# A minibinder against a Trametes phytocyanin domain

The binder covers a surface made mostly of loops on a phytocyanin domain-containing protein from Trametes. Prolines, aromatic rings and aliphatic side chains line this patch, and the 90-residue binder lays its second and third helices across it.

Target sequence: MRFSTTISALAFAAVALAQDVTIHVGSQNGTAGLFFDPPSVKASNGSVITFVFDGAPGNHTVAQSSFPKPCEPLANGFDSGYIFVPQGSSGPFPTFNLTIQNDAAPIWFYCAQSKPAPHCLAGMVG

Starting binder: QDYYRIARIKLPGGEVIKLHAPNFASDEAKAKLVTIKTDEDIDRVIEYVFEEFNGYLIHLAVFLVKIKDKNPAAKRFYERLVEAHEKAVQ

A model of the two together, with the target as the first chain:
Amino acid sequence: MRFSTTISALAFAAVALAQDVTIHVGSQNGTAGLFFDPPSVKASNGSVITFVFDGAPGNHTVAQSSFPKPCEPLANGFDSGYIFVPQGSSGPFPTFNLTIQNDAAPIWFYCAQSKPAPHCLAGMVG
Amino acid sequence: QDYYRIARIKLPGGEVIKLHAPNFASDEAKAKLVTIKTDEDIDRVIEYVFEEFNGYLIHLAVFLVKIKDKNPAAKRFYERLVEAHEKAVQ
């Protein structure tokens, strides 16, 4: 008699479900600053990463970089452009969405803002 | 309270690299001041960051980029970190 206890094994087609993830740009625990929060996420193909620019005040980007050159734009990489959020803003905040299309490769990103000093060199990377 | 814990890496020449890490207290966490004297020390610390602070690898790369032109040990550290990362993603 073959046991049907292997039914769970037939359900092992572990296709990771896409899920939406939020990264706060320029805000951590309600405080404006030079960070992406969380600084790192795991996301499978089809997931949508929503970068919410809720640091007030802030003038930030999310732009793709590379590990060897973490504060330089990756050719043909994504770039939100500069998104300005005035002091006193209460929402709704601007967003930039990234859909994950290749979860086998790491995705690195940074803020390209350099005024008054480079945000990336202050650690605004992810 | 995630932002309390900082791993500290001391280089020849007196530079100290500070990495933000999740707030997990351990005996390893208490030994956060690591002194780099040799390239073998560099490789050991890289392996530790890959295992314990994986989400902060890029922050380490940024700190090293900032100081590599002024600190020869930081330059060797950066080069070995990039090489290790490239091997890990192949």
């Amino acid at each position: 008699m073959r046991f049907s206890t292997t039914i769970s094994a037939l359900a092992f087609a572990a296709v990771a479900l896409a899920q939406d993830v939020t990264i706060h740009v320029g805000s951590q625990n309600g405080t404006a600053g030079l960070f992406f929060d969380p600084p790192s996420v795991k996301a499978s193909n089809g997931s949508v990463i929503t970068f919410v620019f809720d640091g007030a005040p802030g003038n930030h980007t999310v732009a793709q970089s590379s590990f060897p050159k973490p504060c330089e734009p990756l050719a043909n990489g994504f770039d939100s452009g500069y998104i300005f959020v005035p002091q006193g803003s209460s929402g709704p905040f601007p967003t930039f969405n990234l859909t994950i299309q290749n979860d086998a490769a790491p995705i690195w990103f940074y803020c390209a803002q350099s005024k008054p000093a480079p945000h990336c060199l202050a650690g605004m990377v992810g | 309270q995630d932002y309390y814990r900082i791993a500290r890496i001391k280089l020849p020449g007196g530079e100290v690299i500070k990495l933000h890490a999740p707030n997990f207290a351990s005996d390893e966490a208490k030994a956060k001041l690591v002194t780099i004297k040799t390239d073998e020390d560099i490789d050991r610390v890289i392996e530790y960051v890959f295992e314990e602070f994986n989400g902060y690898l890029i922050h380490l790369a940024v700190f090293l980029v900032k100081i590599k032109d002024k600190n020869p040990a930081a330059k060797r550290f950066y080069e070995r970190l990039v090489e290790a990362h490239e091997k890990a993603v192949q």

Every structure and binding outcome here comes from computation, and none from measurement. Each variant is compared with the parent sequence, meaning the best design up to that point. All swaps are in the binder.

## Helix 2 and the loop before it

The variant Y56F, L57K, A61D is predicted to diminish binding. In the parent, binder Leu57 and Ala61 both rest against target Phe67. Lys57 only grazes target Pro106 and Trp108, Asp61 has no steady partner, and residue 56 moves from target Pro39 to Pro106. The whole binder shifts, pulling its Ile58 off target Pro70, Trp108 and Val125. Placing charges beside a nonpolar ring may be the cause, though the three swaps cannot be separated.

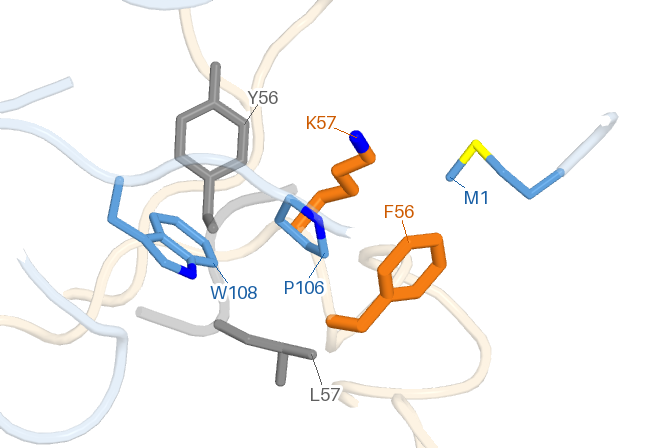
Y56F and L57K near target Pro106 and Trp108, with the old binder laid onto the new pose; old side chains are gray, new ones orange and target residues blue. These views use one predicted model apiece and draw its polar contacts as dashes; the description keeps to bonds found in a majority of the models.

With F53Q and L57A, the modelled interaction is essentially unchanged. Binder residue 53, in helix 1, makes no lasting target contact as either Phe or Gln. Ala57 still reaches target Phe67, so the full length of leucine appears unnecessary there. The parent sequence stays.

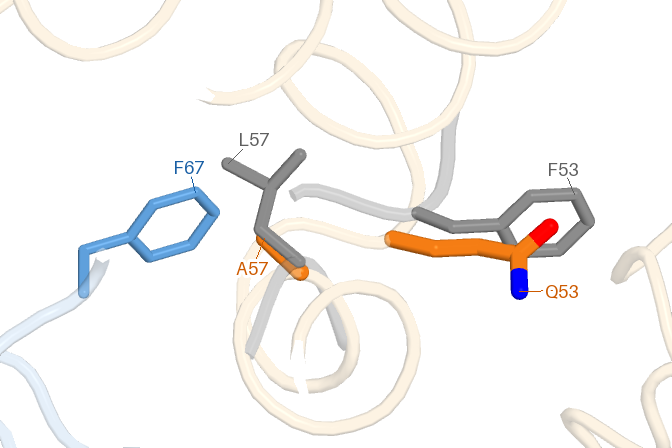
L57A and F53Q, shown with target Phe67.

H59Y together with A61E is predicted to diminish binding sharply. The parent sets binder His59 against target Val125 and Ala61 against target Phe67, but the variant cannot be placed reliably. Glutamate would bring an acid to the same ring that aspartate failed to hold, and the larger tyrosine may add crowding.

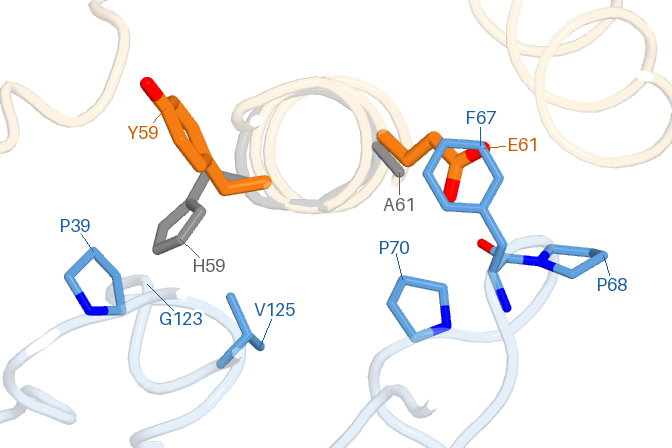
H59Y and A61E laid onto the earlier design's pose, with target Phe67, Gly123 and Val125.

The modelled interaction gets much weaker with I58V, K66H and V82R, and no trustworthy pose emerges. Binder Ile58 normally nestles among target Phe67, Pro70, Trp108, Val125 and Gly126, a space that valine would fill less fully. Binder Lys66 lies along target Leu121 and hydrogen-bonds to its backbone, while binder Val82 meets target Pro68. Any of these contacts could have suffered.

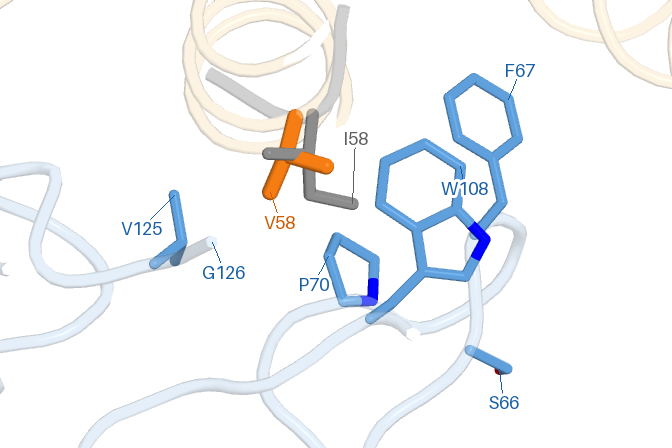
I58V among target Phe67, Pro70, Trp108, Val125 and Gly126.

## Helix 3 and the rim of the site

Y3H with L81Q is predicted to diminish binding. Binder residue 3, previously without a steady partner, now touches target Thr31, and Gln81 keeps leucine's contact with target Phe67. Other contacts form around target Pro39, Ser40 and Gly123, while binder Val62 leaves target Cys71. The added contacts bring no net benefit, perhaps because a polar amide covers the Phe67 ring less well than leucine does.

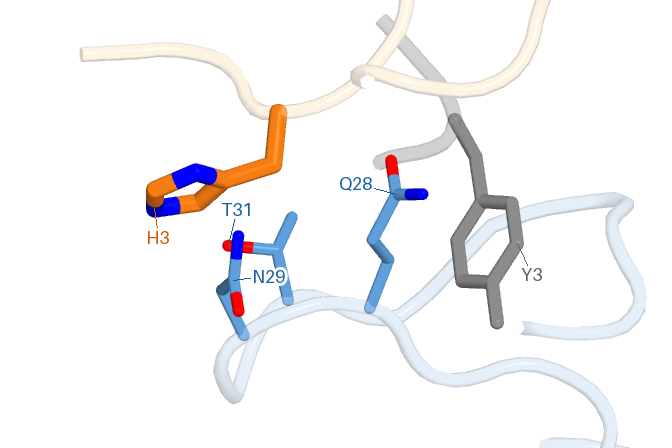
Y3H near target Gln28, Asn29 and Thr31, with the old binder laid onto the new pose.

A large drop in predicted binding follows Y3M, V82A and E86G, leaving the binding mode uncertain. In the parent, binder Tyr3 has no steady target contact and Glu86 only brushes target Pro68, but Val82 sits against that proline. Alanine would offer it less surface, and glycine could also loosen helix 3.

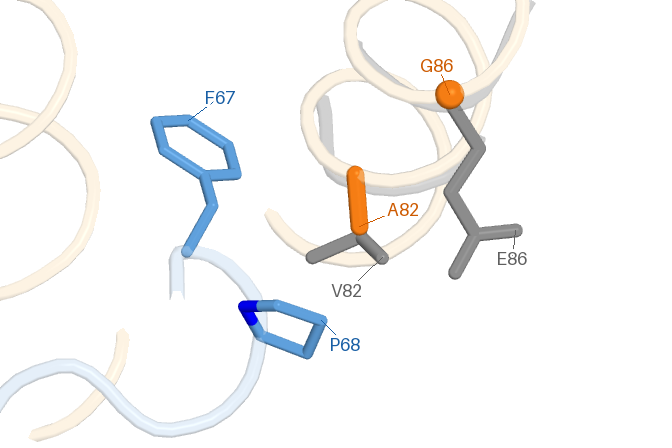
V82A and E86G beside target Phe67 and Pro68.

For Y3D plus V65Y, the modelled interaction gets weaker. Binder residue 3 remains without a stable partner. Binder Val65 had fitted against target Pro70, whereas Tyr65 merely skims target Pro68 and Glu72. The aromatic ring seems too large to take over valine's place.

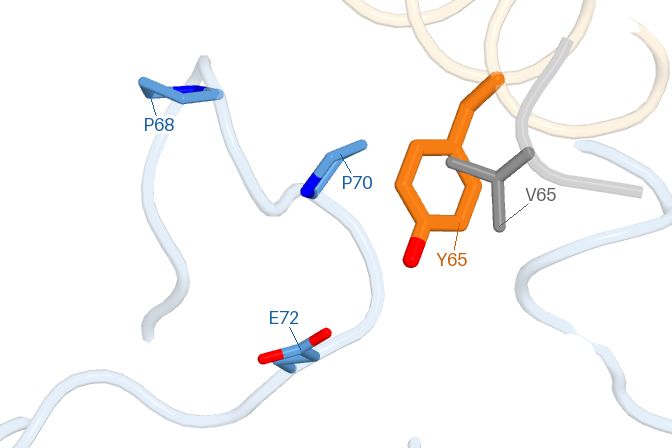
V65Y with target Pro68, Pro70 and Glu72.

Y56N and E86K leave predicted binding about level. Asn56 gives up tyrosine's contact with target Pro39, and Lys86 loses the faint one with target Pro68. Meanwhile, binder His59 gains a hydrogen bond to the backbone of target Gly123. Either the lost contacts matter little or this bond offsets them. The starting design remains the parent sequence.

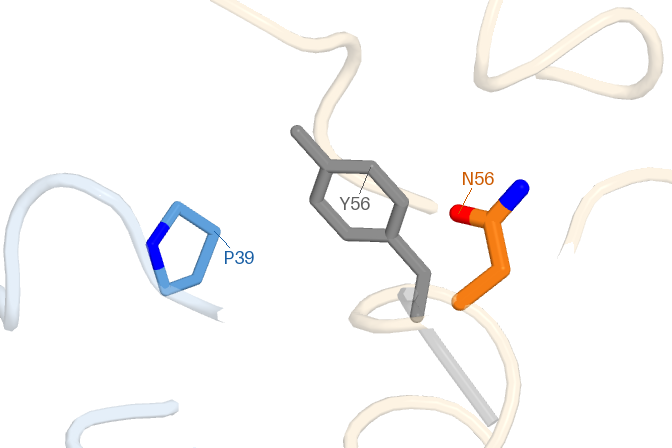
Y56N next to target Pro39.

## The surface around target Phe67 and Trp108

Pairing I58R with V82A is predicted to diminish binding severely, and the model finds no convincing placement. Arginine would put a charge where binder Ile58 lies among target Phe67, Trp108 and Val125, none of which can neutralize it. However, V82A also appeared in an earlier large drop, so reduced cover for target Pro68 is another candidate.

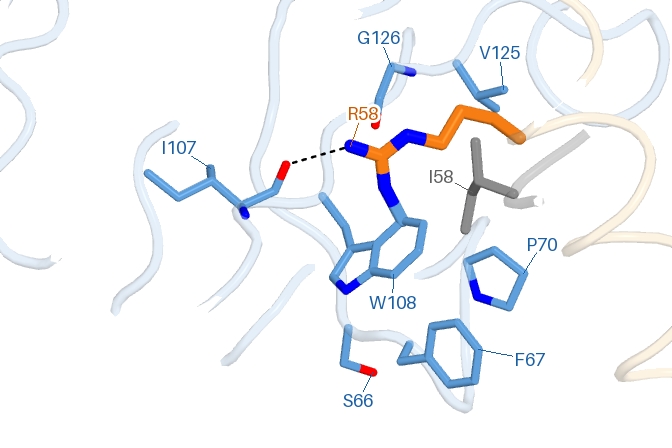
I58R surrounded by target Phe67, Pro70, Trp108 and Val125.

I58T, A61L and V82I also make the modelled interaction far weaker, with no dependable pose. Threonine is shorter and more polar than isoleucine, which probably suits the hydrophobic site near target Trp108 poorly. The other swaps add bulk where the parent meets target Phe67 and Pro68, and their effects are unresolved.

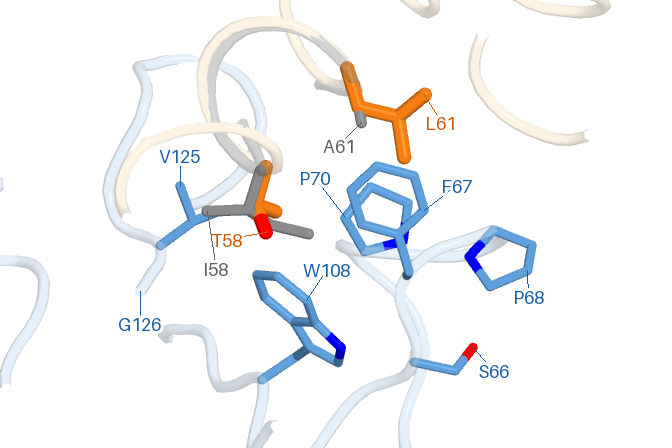
I58T and A61L with target Phe67, Pro68, Pro70 and Trp108.

Predicted binding holds roughly steady with G55E, L57R and L81F. Glu55, like glycine, only grazes target Ser40. Arg57 keeps the contact with target Phe67 and extends to Trp108, Phe81 stays on target Phe67, and binder His59 again bonds to the backbone of target Gly123. Position 57 can therefore accept a positive charge, which suggests that charge alone does not explain the earlier lysine variant. These swaps are not kept.

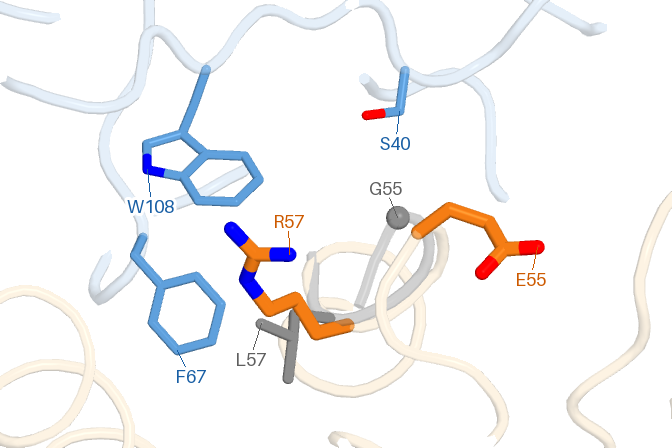
L57R and G55E with target Ser40, Phe67 and Trp108.

The combination of K66I and H85Q is predicted to boost binding. Ile66 stays against target Leu121 but cannot make lysine's hydrogen bond to its backbone. Gln85 meets target Phe67 and Trp108 just as histidine did, and binder Val62 loses touch with target Cys120. The contacts do not explain the gain, although isoleucine is a natural nonpolar partner for leucine. Both swaps enter the parent sequence.

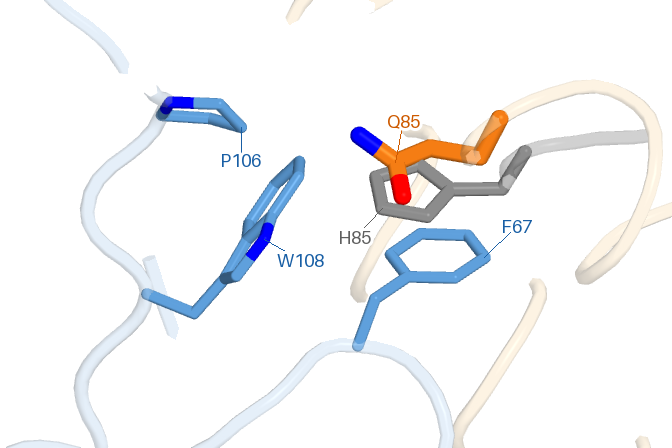
H85Q beside target Phe67, Pro106 and Trp108.

On this new parent, I58F, Q85M and V89L make the modelled interaction weaker. Phe58 retains isoleucine's partners and adds target Ser66. Met85 still meets target Phe67 and Trp108, and Leu89 still meets target Pro106. Yet the binder shifts, possibly to accommodate the rigid ring or the other added bulk.

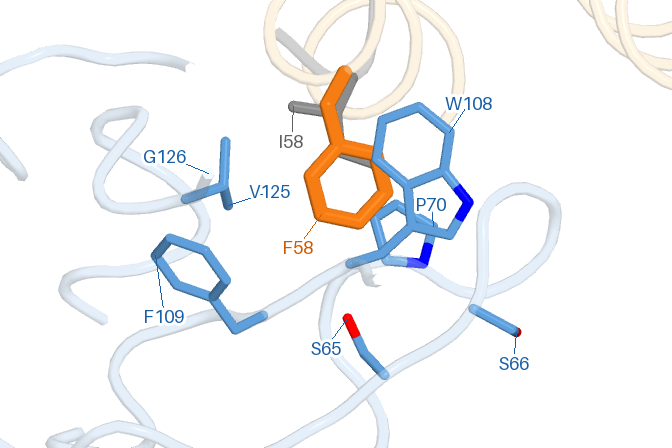
I58F among target Ser66, Pro70, Trp108 and Val125.

## The surface from target Pro68 to Leu121

With I58M, A61I and I66R, the modelled interaction gets stronger. Met58 keeps all of isoleucine's partners, and its flexible chain may adapt well to them. Ile61 bridges target Phe67 and Pro70, where alanine reached only Phe67. Arg66 lies along target Leu121 and restores the backbone hydrogen bond. Binder Val62 regains target Cys120, while binder Val82 loses a contact with target Phe67. The credit is shared, and all three swaps join the parent sequence.

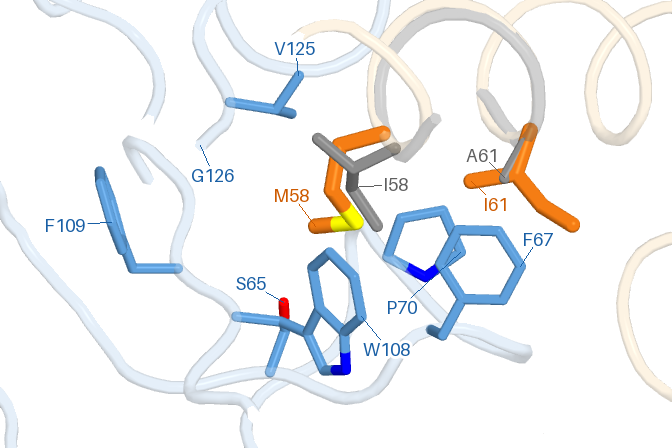
I58M and A61I with target Phe67, Pro70, Trp108 and Val125.

V65T, V82P and Q85R are predicted to diminish binding greatly, and the complex has no reliable pose. Thr65 would add a hydroxyl beside target Pro70, and Arg85 a bulky charged group beside target Phe67 and Trp108. Proline at binder position 82 removes a backbone hydrogen-bond donor from helix 3 and may distort the stretch facing target Pro68.

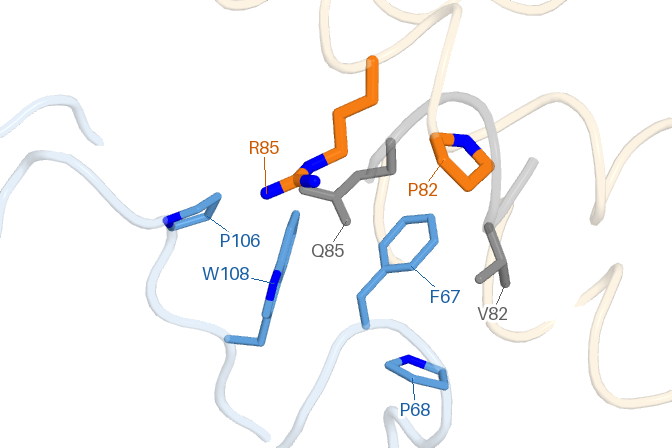
Q85R and V82P near target Phe67, Pro68, Pro106 and Trp108.

The modelled interaction gets much weaker with Y56N, L57I and I61A. Asn56 hardly reaches target Pro39, while Ile57 touches both target Phe67 and Trp108. Ala61 keeps target Phe67 but loses Pro70. Since Y56N was tolerated in an earlier variant and position 57 has accepted quite different residues, losing the bridge at 61 is a plausible cause, though it is not isolated.

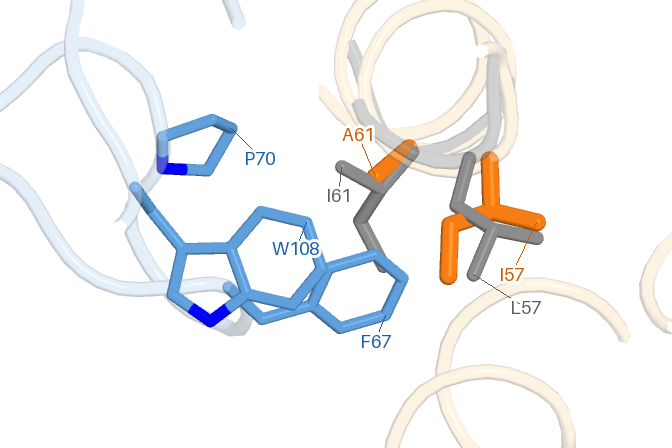
I61A and L57I with target Phe67, Pro70 and Trp108.

G55V combined with I61L is predicted to diminish binding. Val55 settles against target Ser40, which glycine only brushed, and Leu61 adds target Pro68 to isoleucine's partners. Binder Val82 regains target Phe67, but binder His59, Val62 and Tyr78 lose their packing with target Pro39, Cys120 and Pro68, respectively. Leucine's different branching may disturb its neighbours, or valine may constrain the loop.

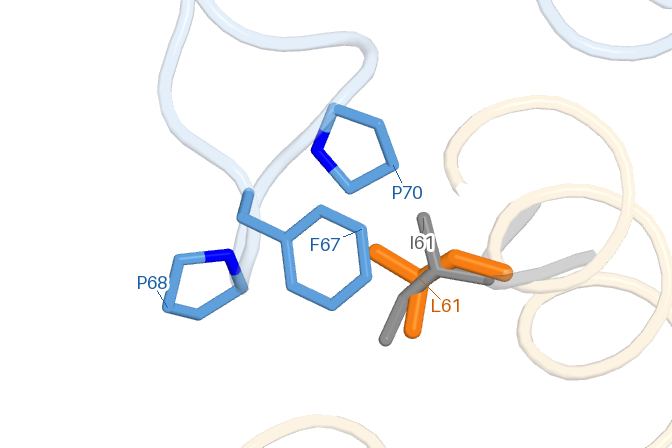
I61L against target Phe67, Pro68 and Pro70.

Predicted binding falls steeply with V62F and L81D, and the binder has no credible placement. In the parent, binder Val62 fits among target Pro70, Cys120, Leu121 and Val125, probably leaving too little room for a phenyl ring. Asp81 would set a charge against target Phe67, at a position where leucine and phenylalanine were both accommodated.

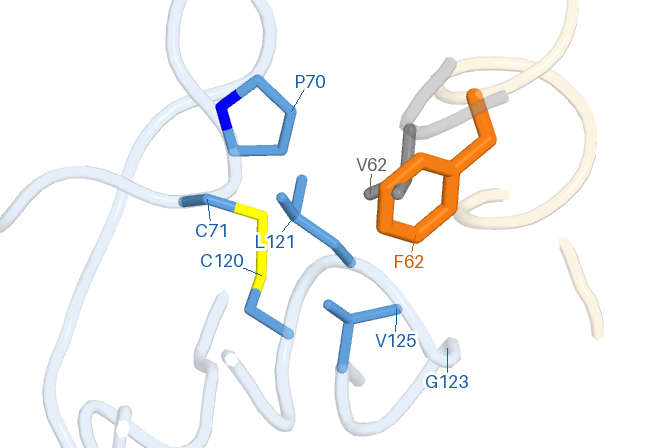
V62F among target Pro70, Cys120, Leu121 and Val125.

## The complete interface

The best design carries I58M, A61I, K66R and H85Q relative to the start, with Arg66 reached by way of isoleucine. It is predicted to bind far better than the starting binder, and its interface is modelled with confidence.

Final binder: QDYYRIARIKLPGGEVIKLHAPNFASDEAKAKLVTIKTDEDIDRVIEYVFEEFNGYLMHLIVFLVRIKDKNPAAKRFYERLVEAQEKAVQ

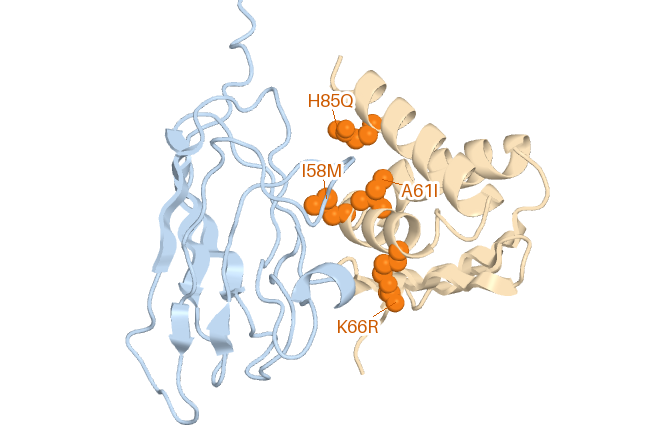
The whole final complex, with the target in pale blue, the binder in pale orange and the side chains that differ from the start as orange spheres.

## What the target wants from a binder

The predictions favor close-fitting nonpolar side chains along binder helix 2, although every variant combines swaps and so each preference is an inference. Position 58 suits methionine or isoleucine, set among target Phe67, Pro70, Trp108 and Val125. Position 61 does best with isoleucine spanning target Phe67 and Pro70, and compact valines suit 62 and 65. At 66, the best design uses arginine to cover target Leu121 and bond to its backbone, though isoleucine is also accommodated. Binder His59 supplies a hydrogen bond to the backbone of target Gly123.

On helix 3, the predictions favor leucine or phenylalanine at 81 against target Phe67, and glutamine at 85 beside target Phe67 and Trp108. Binder Tyr78 and Val82 hold target Pro68. Valine is the cautious choice at 82, since every variant replacing it is predicted to bind far more weakly. Binder positions 53, 56, 57 and 86 appear more forgiving.

The modelled results argue against acids at 61 or 81, short or charged residues at 58, aromatic rings at 58, 62 or 65, and proline or glycine within helix 3. They favor side chains shaped to this surface over those that simply add bulk or contacts.